Side-chain replacements in a minibinder for a STAS/SEC14 domain protein

The target is a STAS/SEC14 domain-containing protein from Leeuwenhoekiella.

Target sequence: MGLRFFELGDKVLGFVATSKVNEQILEEVHEELEKRLKQHDKIRVYCENASGLPMSFKATMEDLLFKMKYKDRFEKIAIVSDTYSDKLRTKAECTFVRSQCHFFKCHNRTEALQWVSS

Starting binder sequence: MPAFAALSDENKEVVLELMRILVRLIRRFRRRDGPNSPEERLARRLLRAIRRSFGVEDLAEAEREQQ

Predicted starting complex, target first:
Amino acid sequence: MGLRFFELGDKVLGFVATSKVNEQILEEVHEELEKRLKQHDKIRVYCENASGLPMSFKATMEDLLFKMKYKDRFEKIAIVSDTYSDKLRTKAECTFVRSQCHFFKCHNRTEALQWVSS
Amino acid sequence: MPAFAALSDENKEVVLELMRILVRLIRRFRRRDGPNSPEERLARRLLRAIRRSFGVEDLAEAEREQQ
Repeated sequence: MGLRFFELGDKVLGFVATSKVNEQILEEVHEELEKRLKQHDKIRVYCENASGLPMSFKATMEDLLFKMKYKDRFEKIAIVSDTYSDKLRTKAECTFVRSQCHFFKCHNRTEALQWVSS
Repeated sequence: MPAFAALSDENKEVVLELMRILVRLIRRFRRRDGPNSPEERLARRLLRAIRRSFGVEDLAEAEREQQ
């Protein structure tokens, strides 16, 4: 499988993509997030791209649209990836939500997990 | 709606730069693939969402400032 998810407590939903993040993988991520949002006003999210491959164009645009749709429904977002070298894309991902949003490289994933959980 | 005006200067520039890129991509998709390709429609959806979220109705002004 190219996507794993996990939970830390009631509010943190984590995702680790081990294959290229395409539109299909992102649909699965968004479906799980929407299910959690039916139960909670605000959630915390950990998203890791462990594939080493950049997100597809369609996935990138759909993810930005999702974040804008739910901009007030996040408490903390940790983005973990070595492929977010484009400063504009990284900043746009965090600019479109009103929550705390921070980028980590994959070698700092333990720090990211600690931060999003704190 | 003054959401754009309330952004930091850095975040204003992020929003404007992304809008400029989306306009360029829409033009490129039309030129390469013809009108109404899936990629063009997606880029237009995002551009509309940005305008709505930040109250930026002056895209034409932002485009003119780039010229």

All structures and binding effects described here are computed predictions, and none has been measured.

The first design makes the replacements Asn11Ser/Glu39Val/Leu46Met in the starting binder, which serves as the reference until a design improves on it. Asn11, in binder helix 1, rests on target Thr95. In helix 2, Glu39 grazes target Phe57 and Lys58, and Leu46 sits against target Met61, Leu64 and Leu65. Predicted affinity is lower. The binder cannot be placed reliably on the target, so no contacts are available to explain the loss.

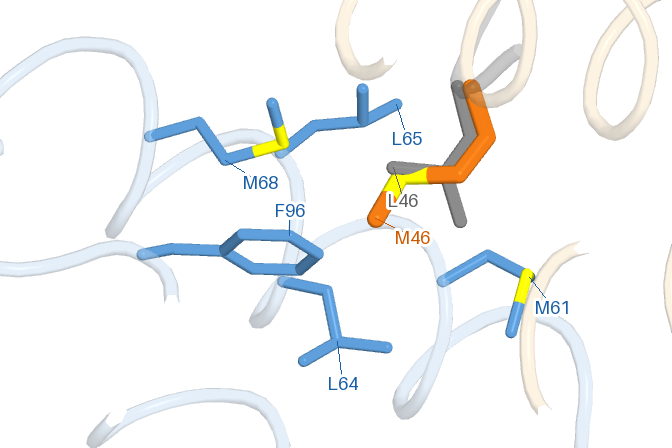
Leu46Met is shown near target Met61, Leu64 and Leu65, with the old side chain gray, the new one orange and target residues blue. Throughout, dashed lines are the polar contacts of just the one model drawn; a bond that most other predictions lack is treated as absent in the text.

Asn11Tyr/Leu18Met/Leu46Tyr alters two of the same binder positions, along with Leu18, a helix 1 residue that contacts target Phe96. The combination is predicted to be deleterious, and its binding geometry is uncertain. A bulky tyrosine may fit poorly against target Met61, Leu64 and Leu65, although any of the three replacements could be responsible.

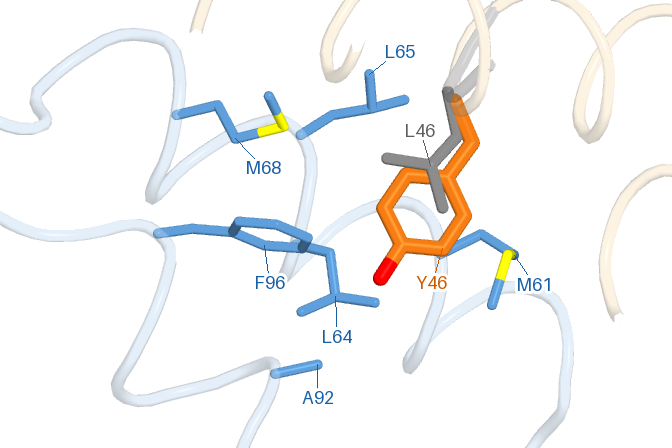
Leu46Tyr, laid onto the reference pose, is shown among target Met61, Leu64, Leu65, Met68 and Phe96.

In Val14Tyr/Glu39Met/Ile50Met, the outgoing Val14 lies against target Leu88, Lys91 and Ala92, Glu39 skirts target Phe57 and Lys58, and Ile50 meets target Met68 and Phe96. The result is a predicted loss, again without a dependable model of the complex. One possibility is that the space around binder position 14 cannot hold an aromatic ring.

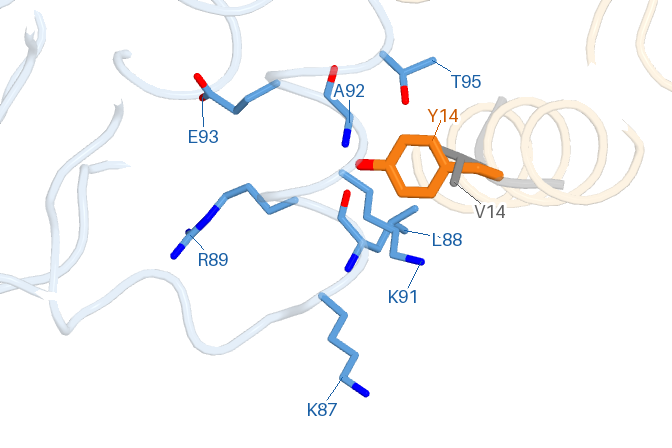
Val14Tyr, superimposed on the reference pose, is shown near target Leu88, Lys91, Ala92 and Thr95.

Asn11Ser/Val14Thr/Leu46Val revisits the binder residues facing target Thr95, the surface around target Ala92, and the patch around target Met61. Predicted affinity is much higher, and this design becomes the reference. Ser11 only brushes target Thr95, Thr14 retains target Lys91 and Ala92, and Val46 retains target Met61 and Leu65. Since the contacts become no more extensive, the benefit may lie in fit, with a shorter side chain at 46 letting helix 2 settle more comfortably. The three contributions cannot be separated.

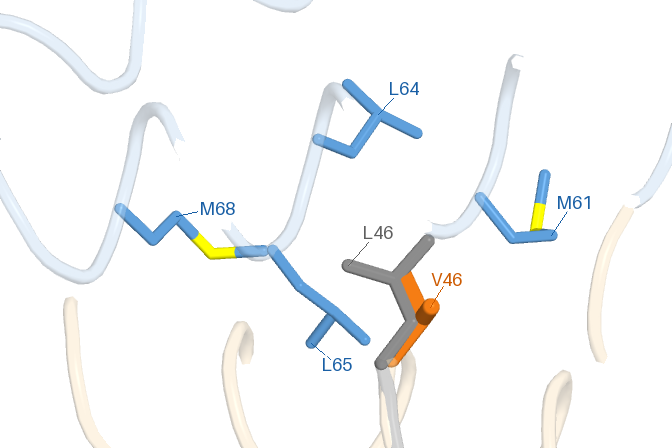
Leu46Val is shown with target Met61, Leu64, Leu65 and Met68.

Ile21Phe/Ser53Gln changes two little-used binder positions: Ile21 in helix 1 has no steady partner, and Ser53 in helix 2 just reaches target Met68. The pair is predicted to be beneficial and is carried forward. Phe21 now lies on target Leu88, Gln53 reaches target Lys71, and binder Val15 picks up target Phe96. The larger side chains probably span gaps that their predecessors leave open.

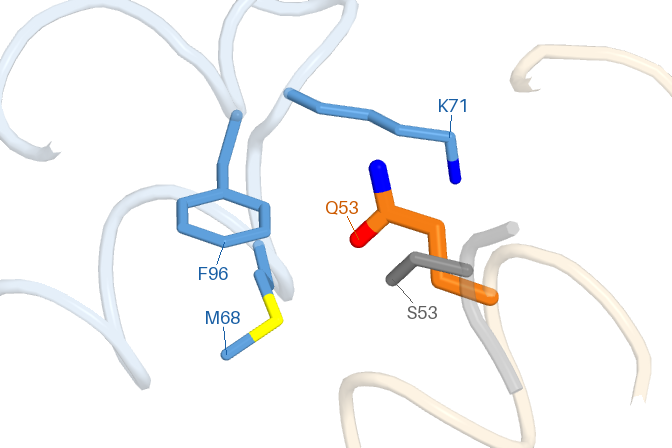
Ser53Gln is shown beside target Met68, Lys71 and Phe96.

The single replacement Leu25Ser shortens a helix 1 side chain that leans on target Phe57. It brings a predicted gain and enters the reference. Serine still touches that ring, and binder Phe21 shifts from target Leu88 to join it. Binder Met1 and Val46 gain target Arg98 and Leu64 respectively, while the recent packing contacts of Val15 and Gln53 lapse. The small residue plausibly makes room for the two phenylalanines to meet.

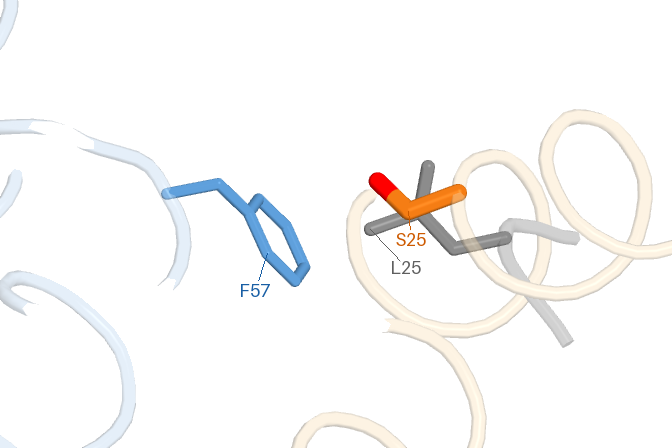
Leu25Ser is shown next to target Phe57.

Leu22Met/Ala43Ile replaces a helix 1 leucine on target Met61 and a helix 2 alanine on target Phe57. A large predicted loss follows. Both new residues keep those partners, but binder Glu39 loses target Phe57 and Lys58, and binder Met1 loses target Arg98. A branched isoleucine in place of alanine may wedge this part of helix 2 away from the target, though the methionine could also contribute.

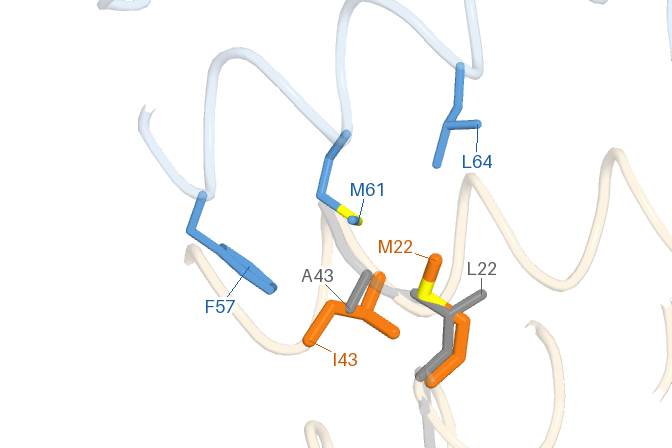
Ala43Ile and Leu22Met are shown with target Phe57, Met61 and Leu64.

The next design is Leu18Glu/Glu39Leu/Ala43Gly. In the reference, Leu18 contacts target Leu64 and Phe96, Glu39 lies along target Phe57 and Lys58, and Ala43 also meets Phe57. Predicted affinity is much lower. Glu18 forms a salt bridge with target Arg89 but gives up Leu64, Leu39 keeps only target Lys58, and Gly43 has no steady partner. The ion pair probably cannot repay the cost of moving a charge out of water into nonpolar surroundings, and glycine may also loosen the helix.

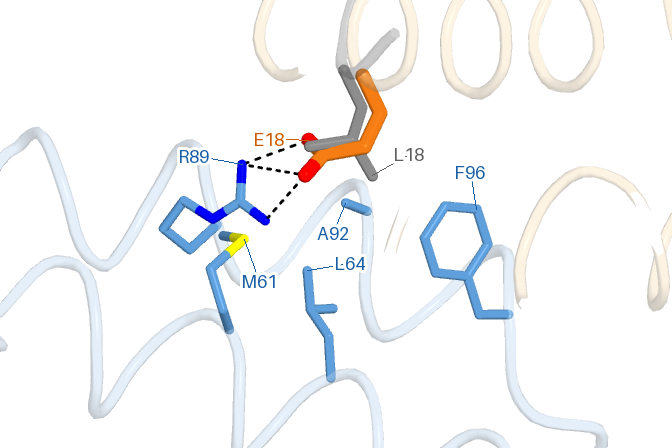
Leu18Glu is shown among target Met61, Leu64, Arg89, Ala92 and Phe96.

Ala49Tyr puts an aromatic ring where a helix 2 methyl group meets target Met68. This replacement is predicted to be deleterious. Tyrosine keeps the same partner and adds none, while binder Gln53 loses a hydrogen bond to the backbone of target Phe96. The extra bulk seems to disturb the next helical turn without offering anything in return.

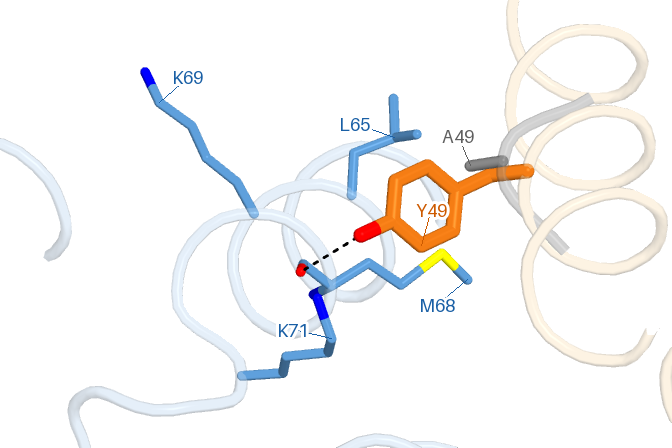
Ala49Tyr is shown near target Leu65, Met68, Lys69 and Lys71.

Phe54Arg exchanges a helix 2 ring resting on target Thr95 and Phe96 for a flexible, charged side chain. Predicted affinity is lower. Arg54 finds no lasting contact, and new helix 1 contacts with target Leu88 and Phe96 do not compensate. The likely cost is the loss of nonpolar packing between the two phenylalanines.

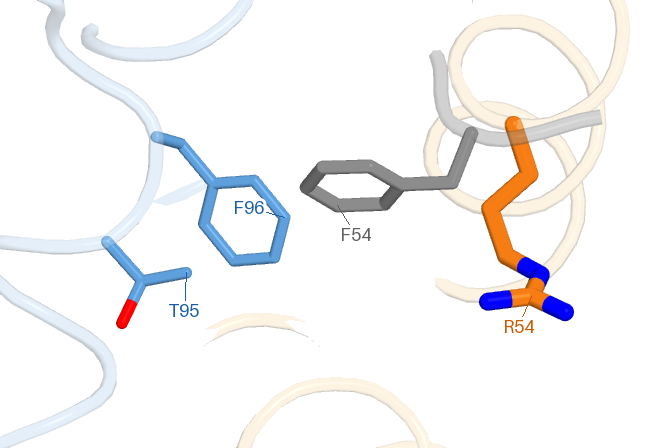
Phe54Arg is shown with target Thr95 and Phe96.

Ala5Gln/Ser11Lys/Glu57Arg involves two binder residues with no steady target contact, Ala5 in a loop and Glu57 in helix 3, plus Ser11, which grazes target Thr95. With a predicted gain, this design becomes the reference. Lys11 lies against that threonine, binder Val15 regains target Phe96, and binder Glu17 and Phe21 engage target Leu88, although binder Met1 lets go of the target and Val46 loses target Leu64. Lysine's long hydrocarbon stem may help seat helix 1, but the added positive charge or the other replacements could matter too.

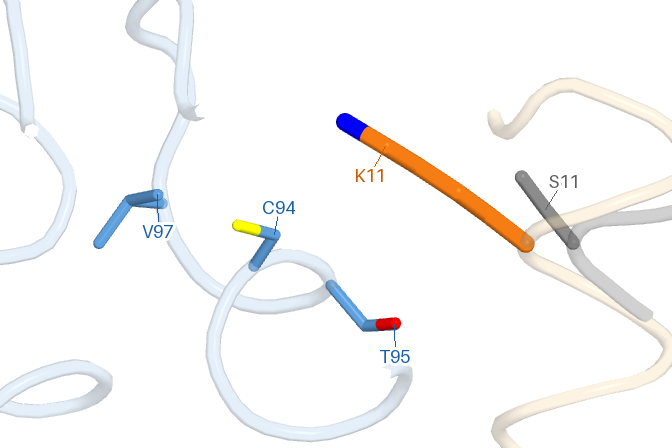
Ser11Lys is shown beside target Cys94, Thr95 and Val97.

In Met1Leu/Arg45Ile/Ile50Ala, the binder's terminal Met1 starts without a steady partner, Arg45 lies on target Leu65, and Ile50 spans target Met68 and Phe96. The set is predicted to be deleterious. Leu1 remains free and Ile45 keeps target Leu65, but Ala50 scarcely reaches target Met68 and no longer meets Phe96. A gap in the hydrophobic packing at position 50 is the simplest interpretation.

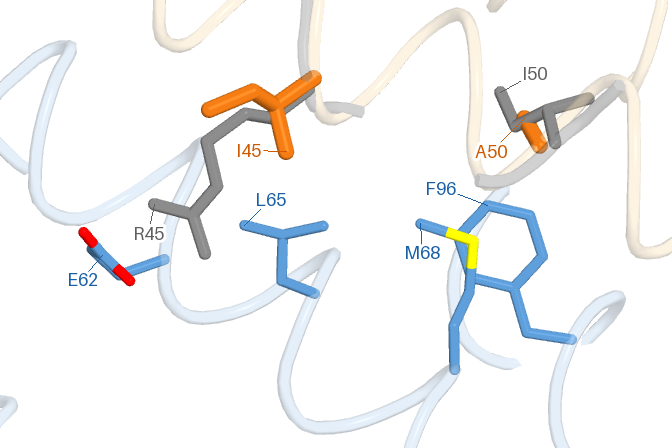
Arg45Ile and Ile50Ala are shown with target Glu62, Leu65, Met68 and Phe96.

Thr14Ile/Glu39Leu/Glu65Leu makes three polar binder residues hydrophobic. Thr14 touches target Lys91, Ala92 and Thr95, Glu39 touches target Phe57 and Lys58, and Glu65 in helix 3 has no stable partner. The outcome is a predicted loss. Ile14 gives up target Thr95, Leu39 gives up target Lys58, and binder position 65 stays unengaged. Both lost partners are polar, which suggests that these parts of the interface suit polar side chains.

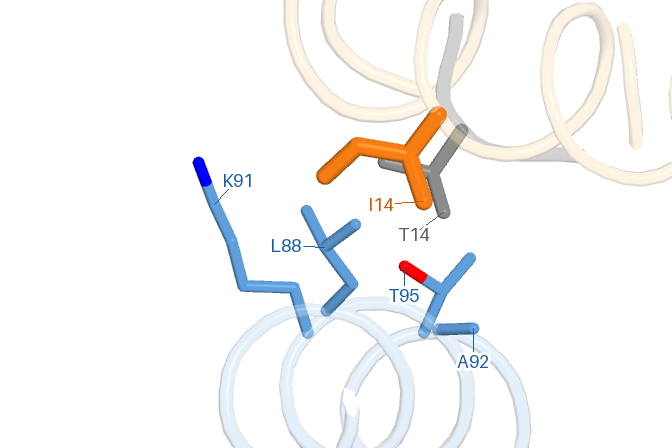
Thr14Ile is shown among target Leu88, Lys91, Ala92 and Thr95.

Phe29Ile/Ile50Tyr removes a helix 1 ring that contacts target Phe57 and introduces one where Ile50 meets target Met68 and Phe96. For this pair, predicted affinity is lower. Both positions retain their partners, and Tyr50 adds hydrogen bonds to target Thr95 and the backbone of target Ala92. However, binder Lys11, Thr14 and Val15 each lose or change a partner, so the tyrosine may make its bonds at the expense of helix 1. A cost from Phe29Ile remains possible.

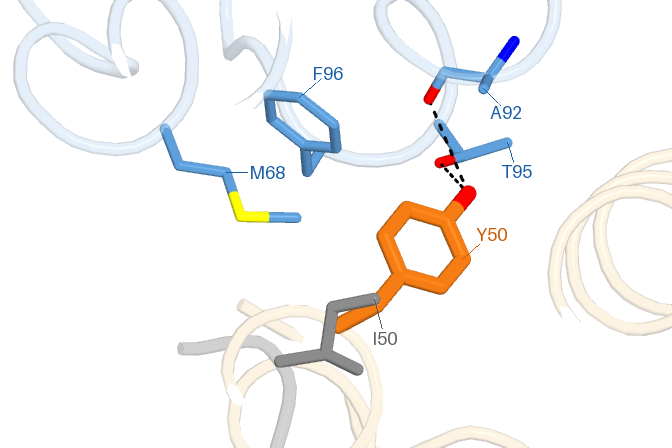
Ile50Tyr is shown with target Met68, Ala92, Thr95 and Phe96.

Pro2Val changes a residue in the binder's opening loop that has no steady target contact. It is predicted to be deleterious. Val2 merely brushes target Arg98. Farther away, binder Val15, Phe21 and Arg45 lose contacts while Val46 and Gln53 gain them. The local contacts do not explain this result.

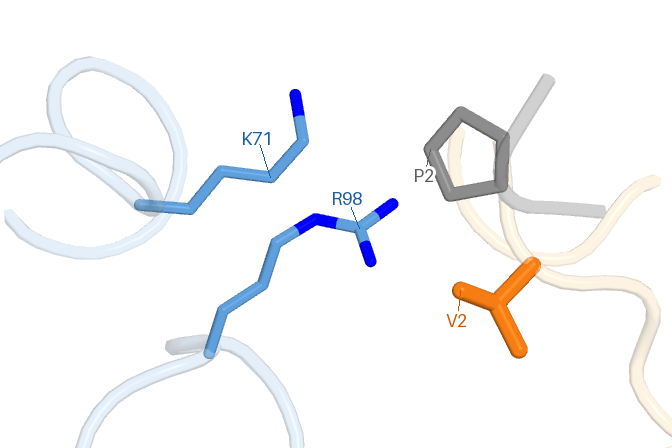
Pro2Val is shown near target Lys71 and Arg98.

Pro2Ala/Phe21Pro/Phe29Tyr alters the same loop residue and two binder rings: Phe21, on target Phe57 and Leu88, and Phe29, also on Phe57. The predicted loss is large, and no trustworthy bound arrangement emerges. Pro21 is the leading suspect, because it removes an aromatic contact and cannot donate the backbone hydrogen bond that the middle of a helix requires.

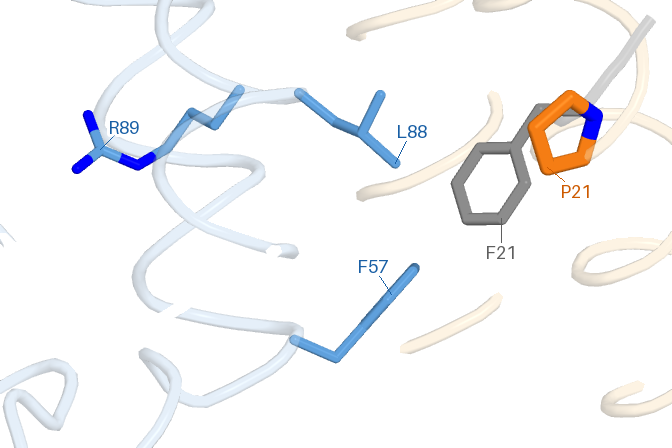
Phe21Pro is shown with target Phe57, Leu88 and Arg89.

Ser25Leu restores the binder's original leucine where serine touches target Phe57. Predicted affinity is much lower. Leu25 contacts the ring, but binder Phe21 no longer does, and binder Val15 and Leu18 lose target Phe96 and Leu64 respectively. Single replacements in both directions now agree, supporting the inference that leucine here obstructs the meeting of binder Phe21 and target Phe57.

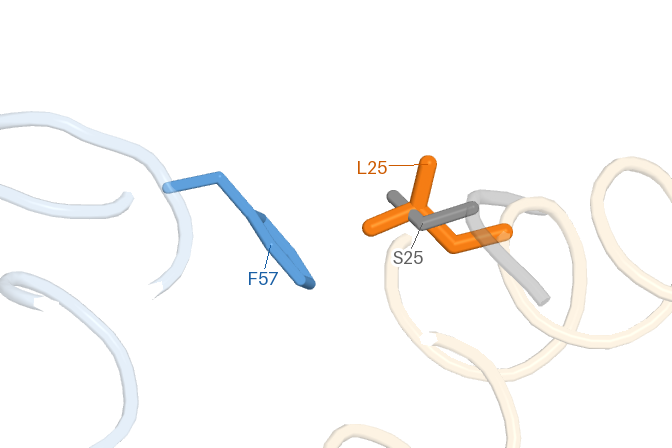
Ser25Leu is shown next to target Phe57.

Asp9Arg/Glu10Asp changes two residues early in binder helix 1, neither in steady contact with the target. The pair is predicted to be about neutral, and the reference stands. The new side chains also remain unengaged, which probably explains why even a charge reversal is tolerated.

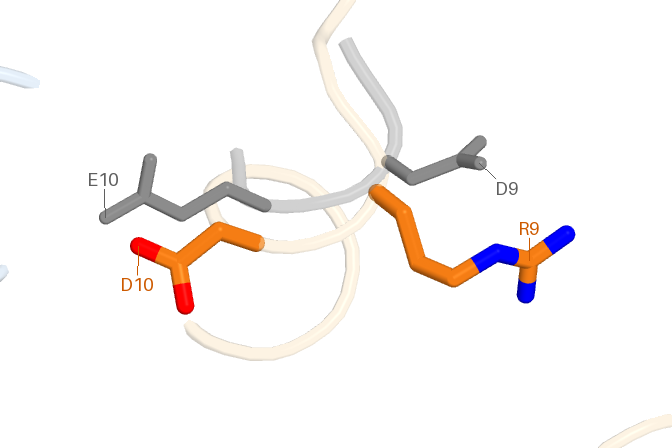
Asp9Arg and Glu10Asp are shown with no target residue close enough to draw.

Val46Ile/Gln53Asp enlarges the binder valine on target Met61 and Leu65 and replaces a glutamine that lightly touches target Met68, Lys71 and Phe96. The design is predicted to be strongly deleterious. Ile46 keeps both partners and Asp53 forms a salt bridge with target Lys71, but binder Leu22 loses target Met61. Crowding at 46 would fit the other designs with larger residues there, although aspartate's low helix propensity could also contribute.

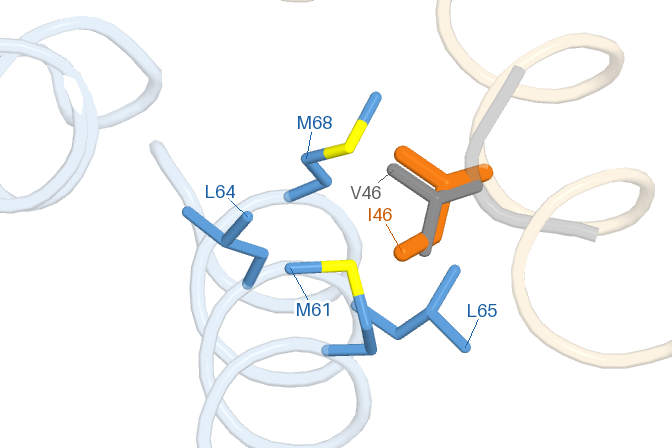
Val46Ile is shown with target Met61, Leu64, Leu65 and Met68.

The best design overall is therefore the standing reference, Ala5Gln/Asn11Lys/Val14Thr/Ile21Phe/Leu25Ser/Leu46Val/Ser53Gln/Glu57Arg. Its predicted affinity is much higher than that of the starting binder, and its interface is modelled with confidence.

Final binder sequence: MPAFQALSDEKKETVLELMRFLVRSIRRFRRRDGPNSPEERLARRVLRAIRRQFGVRDLAEAEREQQ

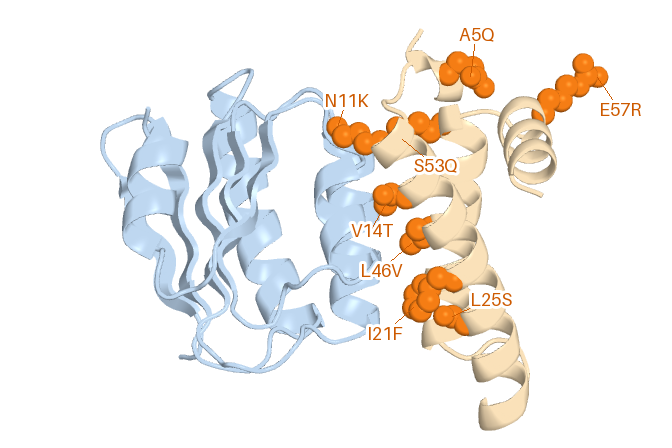
The whole final complex is shown with the target pale blue, the binder pale orange and the side chains that differ from the start as orange spheres.

The predictions favor a binder that lays two helices over a largely hydrophobic surface, with side chains closely matched in size to the available space. Around target Phe57, they favor phenylalanines at binder positions 21 and 29 with small residues at 25 and 43, and Ser25 has the most direct support. Target Met61, Leu64, Leu65 and Met68 are best served by binder Leu18, Leu22 and Leu42, a compact Val46 and a small Ala49. Target Phe96 calls for nonpolar cover from binder Val15, Leu18, Ile50 and Phe54. At the margins, the preferred binder residues are polar: Lys11 and Thr14 by target Thr95, and Glu39 by target Lys58. Many of these preferences rest on combined replacements or on modelled contacts alone.

The predictions disfavor added bulk at binder positions 25 and 49, and probably at 43 and 46. They also argue against charge at 18 or 54, a much smaller or larger residue at 50, and proline or glycine within the contact helices. In these models, a new salt bridge or hydrogen bond does not rescue a design that disturbs the neighboring hydrophobic packing.